Engineer: The target is the FAD assembly factor SdhE from Gammaproteobacteria: MSIRPEPSKLRWRCRRGTKELDTLTERYLDDHYAAASLAEQCAFAQLLELQDPELYKILTREHVPDDALVKSIVEKINQT

The starting nanobody, numbered sequentially along its chain, is: DVQLVESGGGLVQAGGSLRLSCAASGFTISKSSMYWGRQAPGKGREWVSGIISKSGDTAYASSVKGRFTISRDNAKNTLYLQMNNLKPEDTALYYCVKWDIVFDSSGSTHYADIYWGQGTQVTVSS

Predicted starting complex, target first:
């Protein structure tokens, strides 16, 4: 079946220490991750390895993503 | 400055095994997300496997799961792909990829920092 990074492991990494980051990352995991392509799933797993200041800037669009996979993740997170 | 040099390809009979190597220089492999991709003749490139930087989590395309294993040797700064039970449809140019999210020097924007190796040919005969 799935060969994607394991959602349960990613959920542990969504626990960052700020409520905003936890909410944004868990929303993507809950609502979009399962339907995403393998490449996007790996990109999300890589995003969770960033330090909190950098991750926050990307997810809140303070930094504009120039990569299509990261851009897709950020757009999905901010659609609600 | 970043170089990725693949080796270990060759001609092998169906059911056989090969191990591909990707020697990395100009960066520390354990701090990067690393991937294997392939391109069969007349086809587009496809992702085969990946290993996520610090966590070491692995991912595999469904076509290779259970037959291929990605790994890295951080002391040698080298990425590996162990390929078992090879099939003719595995015939392709295999290349390693460094793909990282980085910030520019000003800290104002981010971008994907992508480097590709030149590849090593794997040919599986029946």
């Amino acid at each position: 079946m799935s060969i994607r990074p394991e959602p349960s492991k990613l959920r542990w990494r969504c626990r960052r220490g700020t409520k905003e980051l936890d909410t944004l990352t868990e929303r993507y995991l809950d609502d979009h991750y399962a339907a995403a392509s393998l490449a996007e799933q790996c990109a999300f797993a890589q995003l969770l390895e960033l330090q909190d200041p950098e991750l926050y800037k990307i997810l809140t669009r303070e930094h504009v993503p120039d990569d299509a996979l990261v851009k897709s993740i950020v757009e999905k997170i901010n659609q609600t | 400055d970043v170089q990725l040099v693949e080796s270990g390809g060759g001609l092998v009979q169906a059911g056989g095994s090969l191990r591909l190597s990707c020697a990395a220089s100009g960066f520390t492999i354990s701090k990067s997300s690393m991937y294997w991709g392939r391109q069969a003749p007349g086809k587009g490139r496809e992702w085969v496997s990946g290993i996520i930087s610090k966590s070491g989590d692995t991912a595999y395309a469904s076509s290779v799961k259970g037959r291929f294993t990605i790994s890295r040797d951080n002391a040698k700064n080298t990425l590996y792909l162990q390929m078992n039970n090879l099939k003719p449809e595995d015939t392709a140019l295999y290349y390693c990829v460094k793909w990282d999210i980085v910030f520019d020097s000003s800290g104002s924007t981010h971008y994907a920092d992508i480097y590709w190796g030149q590849g090593t040919q794997v040919t599986v005969s029946s």

Analyst: All structures and outcomes here are computed predictions, with no experimental check.

Engineer: I only have budget for mutants predicted to improve binding. Does Y35H, in the binder's CDR1, qualify?

Analyst: The starting design has no reliable placement on the target, so Tyr35's partners are unknown. The mutant doesn't qualify; predicted binding goes down. Its placement is also uncertain, leaving no contacts to explain why.

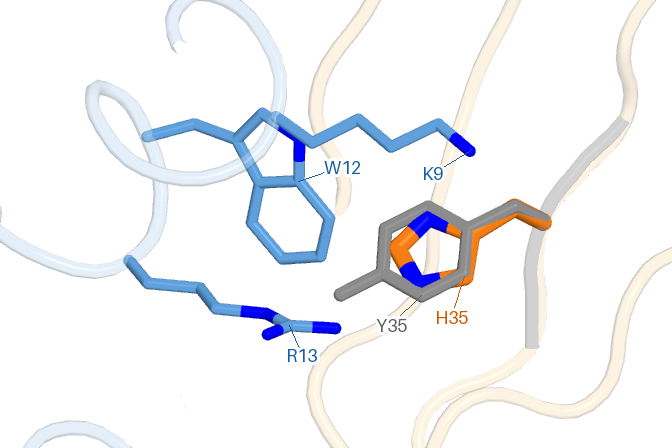
Y35H near target Lys9, Trp12 and Arg13, with the old binder overlaid on the new pose, the old side chain gray, the new one orange and target residues blue. Only one of the repeated predictions is pictured each time, with dashes for its possible hydrogen bonds; the text counts only contacts that most of the models share.

Engineer: Is Y35N/D57Y/G107D, one replacement in each CDR, predicted to bind less well than the starting design?

Analyst: Yes, weaker binding is predicted. Neither design docks convincingly, and the three effects can't be separated.

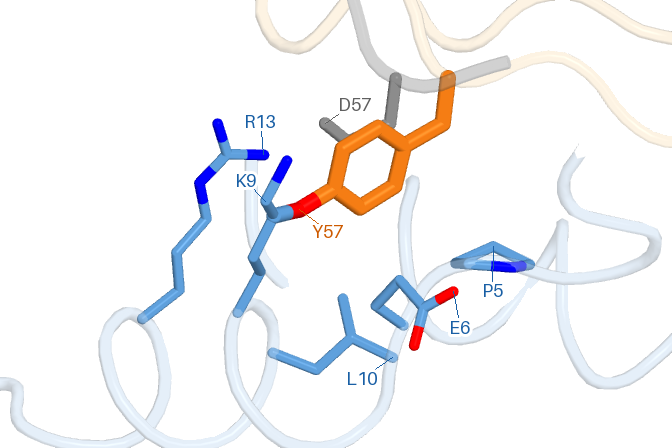
D57Y near target Pro5, Glu6, Lys9, Leu10 and Arg13.

Engineer: Would S55N/F103L, in CDR2 and CDR3, outcompete the starting design?

Analyst: No, it is predicted to lose. It trades a hydroxyl for an amide and a ring for a branched chain, but without a dependable pose I can't say which matters.

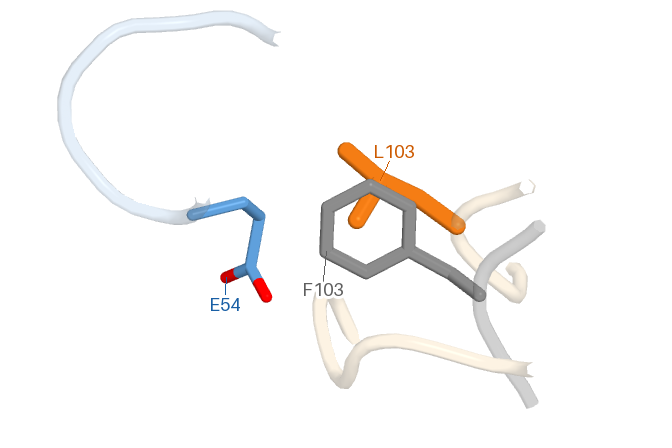
F103L near target Glu54, with the old binder overlaid on the new pose.

Engineer: Does Y35E/H110R, adding opposite charges to CDR1 and CDR3, qualify as an improvement?

Analyst: It doesn't; computed binding falls. The pose remains unresolved, so neither charge has an identifiable partner.

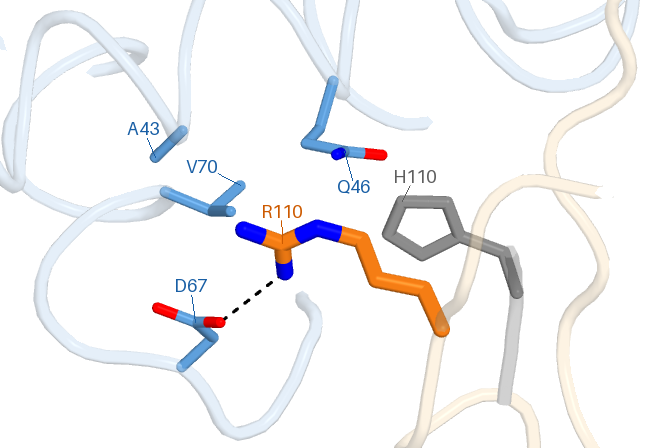
H110R near target Ala43, Gln46, Asp67 and Val70, with the old binder overlaid on the new pose.

Engineer: I101T/Y111V shrinks two CDR3 side chains. Is weaker binding predicted?

Analyst: Yes, weaker binding is expected, again with no trustworthy contacts to explain it. The starting design remains the current lead.

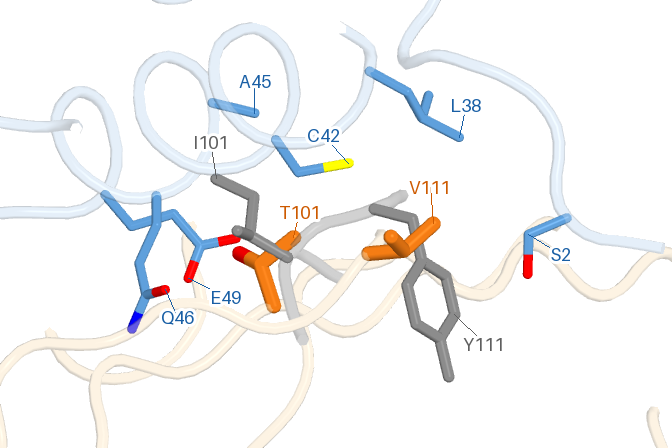
I101T/Y111V near target Leu38, Cys42, Ala45, Gln46 and Glu49, with the old binder overlaid on the new pose.

Engineer: CDR3's Ala112 has no established partner either. Would A112T outcompete the current lead?

Analyst: Yes, the predictions say it would, and it becomes the current lead. There is now a credible pose, in which Thr112 hydrogen-bonds to target Asp66, with a backbone bond as well, and rests against target Asp67. Threonine's hydroxyl plausibly suits this acidic spot, offering a donor that alanine's methyl lacks.

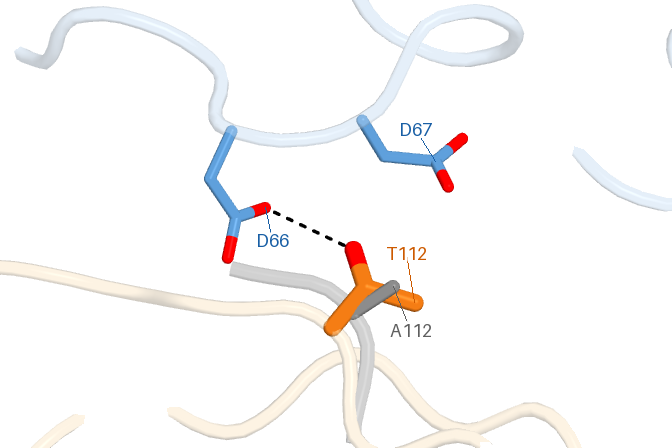
A112T beside target Asp66 and Asp67.

Engineer: His110 in CDR3 lies against target Ile58 and His63. Does H110F earn a place in the budget?

Analyst: It doesn't; predicted binding is about flat, so the current lead stays. Phe110 keeps both contacts and adds target Pro65, but binder Thr112 loses its bonds to Asp66. The gain and loss may cancel.

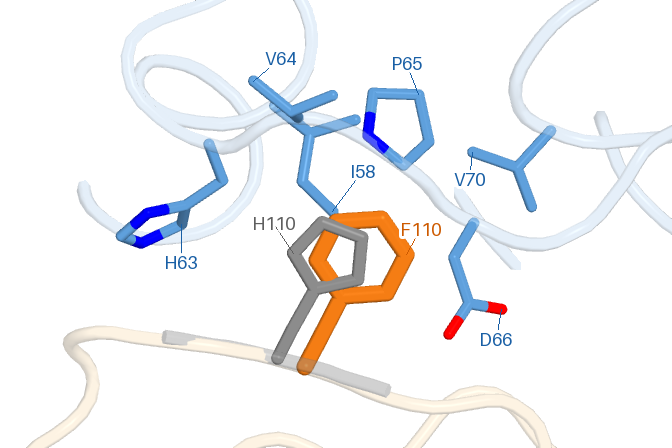
H110F among target Ile58, His63, Val64, Pro65, Asp66 and Val70.

Engineer: Ser33 in CDR1 hydrogen-bonds to target Gln46. Would S33N be expected to bind less well?

Analyst: Yes, weaker binding is predicted, and the pose becomes uncertain again. Asparagine can also hydrogen-bond, so its extra bulk may be the problem.

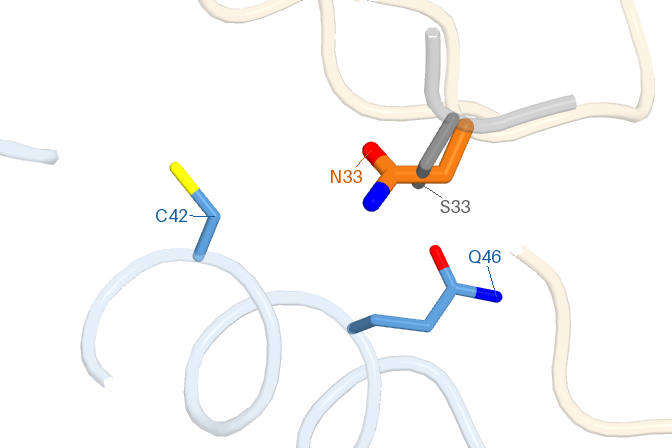
S33N beside target Cys42 and Gln46.

Engineer: Take S33G/S53K/H110F. Binder Ser33 bonds to target Gln46, CDR2's Ser53 bonds to target Glu49, and His110 touches target Ile58 and His63. Would this mutant outcompete the current lead?

Analyst: Yes, by a wide predicted margin, and all three replacements carry forward. Gly33 only grazes Gln46, Lys53 lies against Gln46, and Phe110 meets Ile58 and target Pro65. Binder Trp47 also reaches target Leu69, and binder Lys54 bonds to Glu49's backbone.

Glycine may make room for closer seating around Gln46. H110F alone was neutral, which points toward the other replacements or the combination, but neither of those two is isolated.

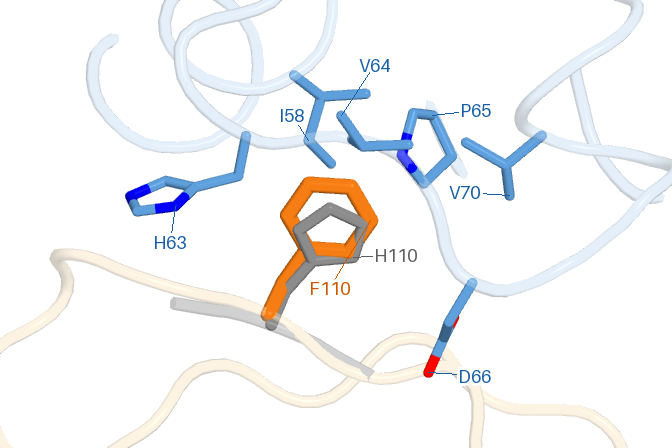
H110F, one of three replacements, near target Ile58, His63, Pro65 and Val70.

Engineer: Binder Lys53 rests on target Gln46, while Thr112 bonds to target Asp66 and touches Asp67. Does restoring both original residues with K53S/T112A qualify?

Analyst: It doesn't; predicted binding drops. Ser53 hydrogen-bonds to Gln46, but Ala112 keeps only the Asp67 contact. Despite a few new contacts elsewhere, binder Trp99 loses its backbone bond to Gln46, and binder Phe103 leaves target Leu50 and Ile58. A loosened CDR3 may be responsible, though I can't apportion that between the replacements.

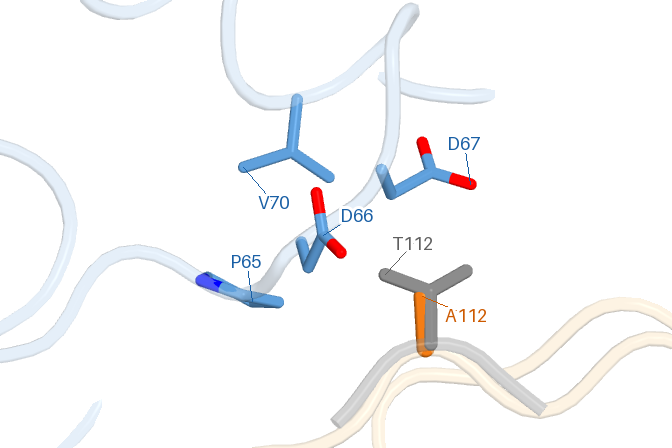
T112A near target Pro65, Asp66, Asp67 and Val70.

Engineer: Ile52 in CDR2 sits against target Cys42 and Ala45. Is I52V predicted to bind less well than the current lead?

Analyst: Yes, much weaker binding is expected. Val52 retains Ala45 but no longer reaches Cys42. Valine is just one carbon shorter, which suggests that these small helix residues need a nonpolar partner long enough to cover both.

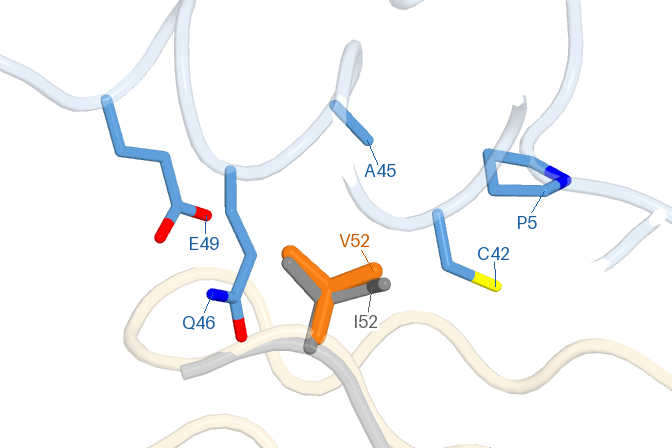
I52V near target Pro5, Cys42, Ala45, Gln46 and Glu49.

Engineer: In CDR3, Ile101 touches target Leu47, Leu50 and Val70 and makes a backbone bond to target Gln46. Gly107 makes one to target Lys57. Would I101W/G107A outcompete the current lead?

Analyst: No, it is predicted to lose badly, and no reliable pose remains. Tryptophan may overfill the hydrophobic patch, or alanine may disfavor a loop shape that glycine permits. Either or both could be responsible.

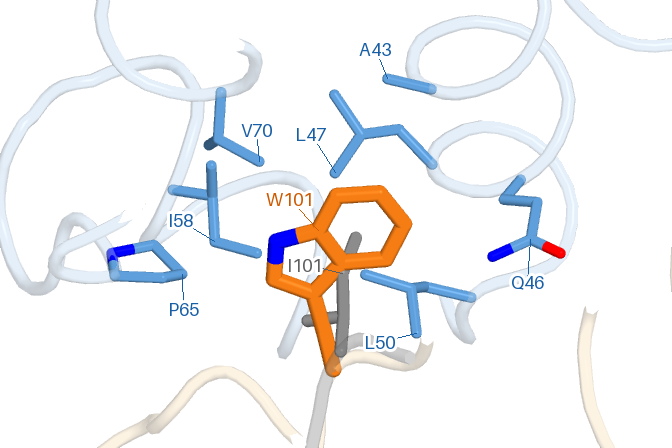
I101W among target Gln46, Leu47, Leu50, Ile58 and Val70.

Engineer: In the current lead, binder Tyr35 touches target Cys42 and hydrogen-bonds to target Gln46. Is Y35W worth the budget?

Analyst: It isn't; computed binding goes down. Trp35 gives up both interactions and meets target Leu69, while binder Trp47 moves from Leu69 to target Leu38. Binder Ala59 and Ile101 lose target Pro5 and Leu50, respectively. The larger ring seems to shift the surrounding fit.

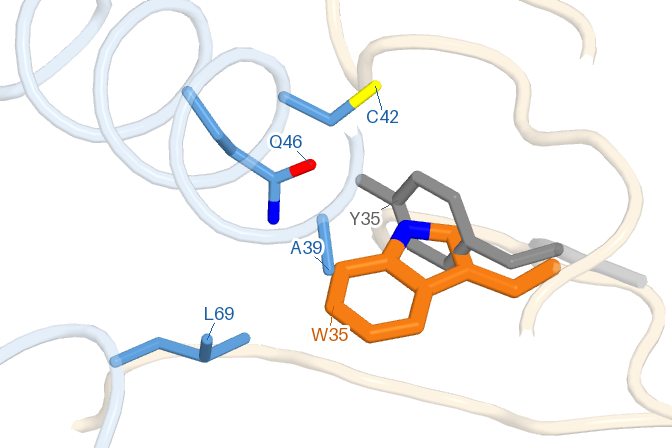
Y35W near target Ala39, Cys42, Gln46 and Leu69.

Engineer: Would Y35R, replacing that same tyrosine, be expected to bind less well?

Analyst: Yes, weaker binding is predicted. Arg35 merely brushes target Ala39, Cys42, Ala43 and Gln46. Binder Ile52 and Phe110 gain contacts, but Trp47 loses target Leu69 and Trp99 loses target Asp67. Every mutant altering position 35 has fared worse, suggesting that tyrosine's size and uncharged ring suit this mostly nonpolar helix face.

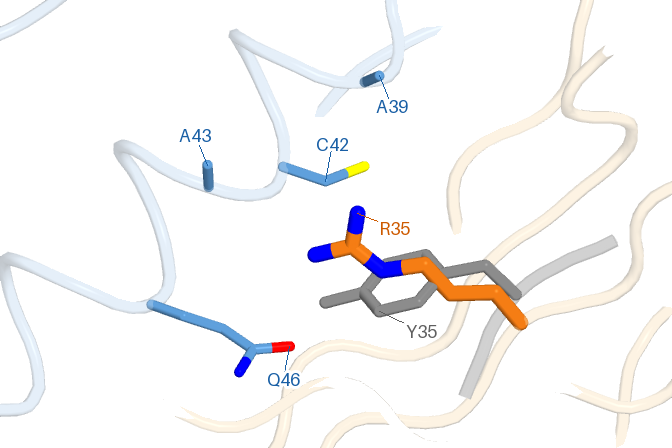
Y35R near target Ala39, Cys42, Ala43 and Gln46.

Engineer: Binder Phe110 contacts target Ile58 and Pro65. Would F110M outcompete the current lead?

Analyst: Yes, it is modelled to win, and it becomes the current lead. Met110 keeps both contacts and adds target His63, which binder Phe103 now touches too. A nonpolar chain may settle against this target loop more easily than a rigid ring does.

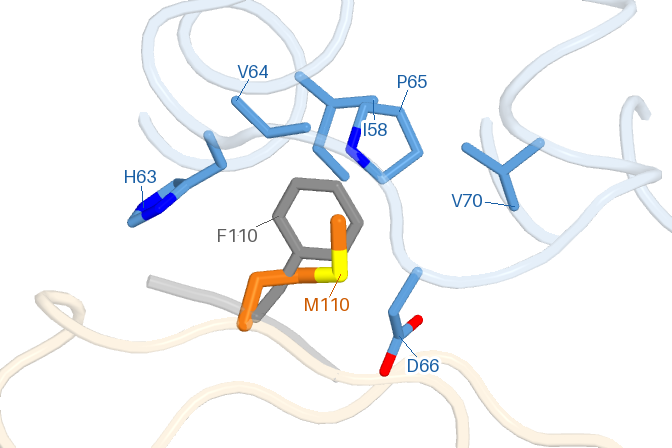
F110M among target Ile58, His63, Val64, Pro65 and Val70.

Engineer: Binder Met110 meets target Ile58, His63 and Pro65, while CDR3's Ile114 only skims target Asp67. Does M110V/I114K qualify?

Analyst: It qualifies; predicted binding goes up, and both replacements are kept. Val110 holds His63 and Pro65 but loses Ile58, and Lys114 has no persistent target contact. Binder Thr112 switches its hydrogen bonding from target Asp66 to Asp67 and gains Pro65, while binder Phe103 leaves His63.

The smaller valine may let CDR3 reseat, or lysine may add long-range attraction to the aspartates. The contacts don't settle which replacement helps.

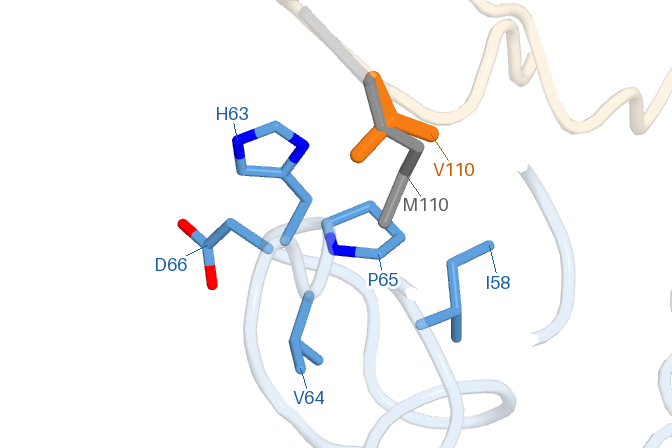
M110V near target Ile58, His63, Val64, Pro65 and Asp66.

Engineer: Which design is best overall?

Analyst: That mutant, which carries S33G/S53K/H110V/A112T/I114K relative to the start. It has a confidently modelled interface and is predicted to bind far better. Its sequence is: DVQLVESGGGLVQAGGSLRLSCAASGFTISKSGMYWGRQAPGKGREWVSGIIKKSGDTAYASSVKGRFTISRDNAKNTLYLQMNNLKPEDTALYYCVKWDIVFDSSGSTVYTDKYWGQGTQVTVSS

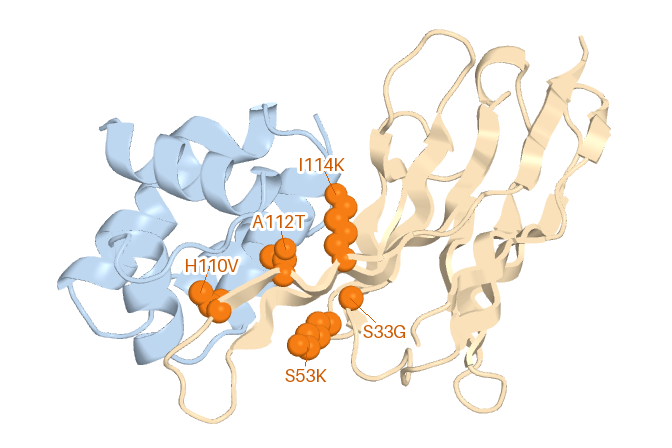
The final complex, with the target pale blue, the binder pale orange and side chains that differ from the start as orange spheres.

Engineer: What does this target want from a binder?

Analyst: The predictions favor closely fitted nonpolar side chains around the target helix bearing Cys42 and Gln46. Binder Tyr35, framework Trp47 and Ile52 all cover Cys42. From CDR3, Trp99 spans target Ala43, Leu69 and Val70, Ile101 meets Leu47, Leu50 and Val70, and both make backbone bonds to Gln46. Binder Phe103 covers target Leu50 and Ile58.

Polar contacts border that core. Binder Asp57 forms salt bridges with target Lys9 and Arg13, binder Lys54 and Ser55 bond to target Glu49, and binder Gly107 makes a backbone bond to target Lys57. Along the target loop from His63 to Asp67, the predictions favor a nonaromatic hydrophobic residue at binder position 110 and threonine's hydroxyl at 112. Gly33, Lys53 and Lys114 belong to favored combinations, though their separate contributions are unknown.

The predictions argue against shortening binder Ile52, replacing Tyr35, putting asparagine at 33, or enlarging Ile101 and Gly107 together.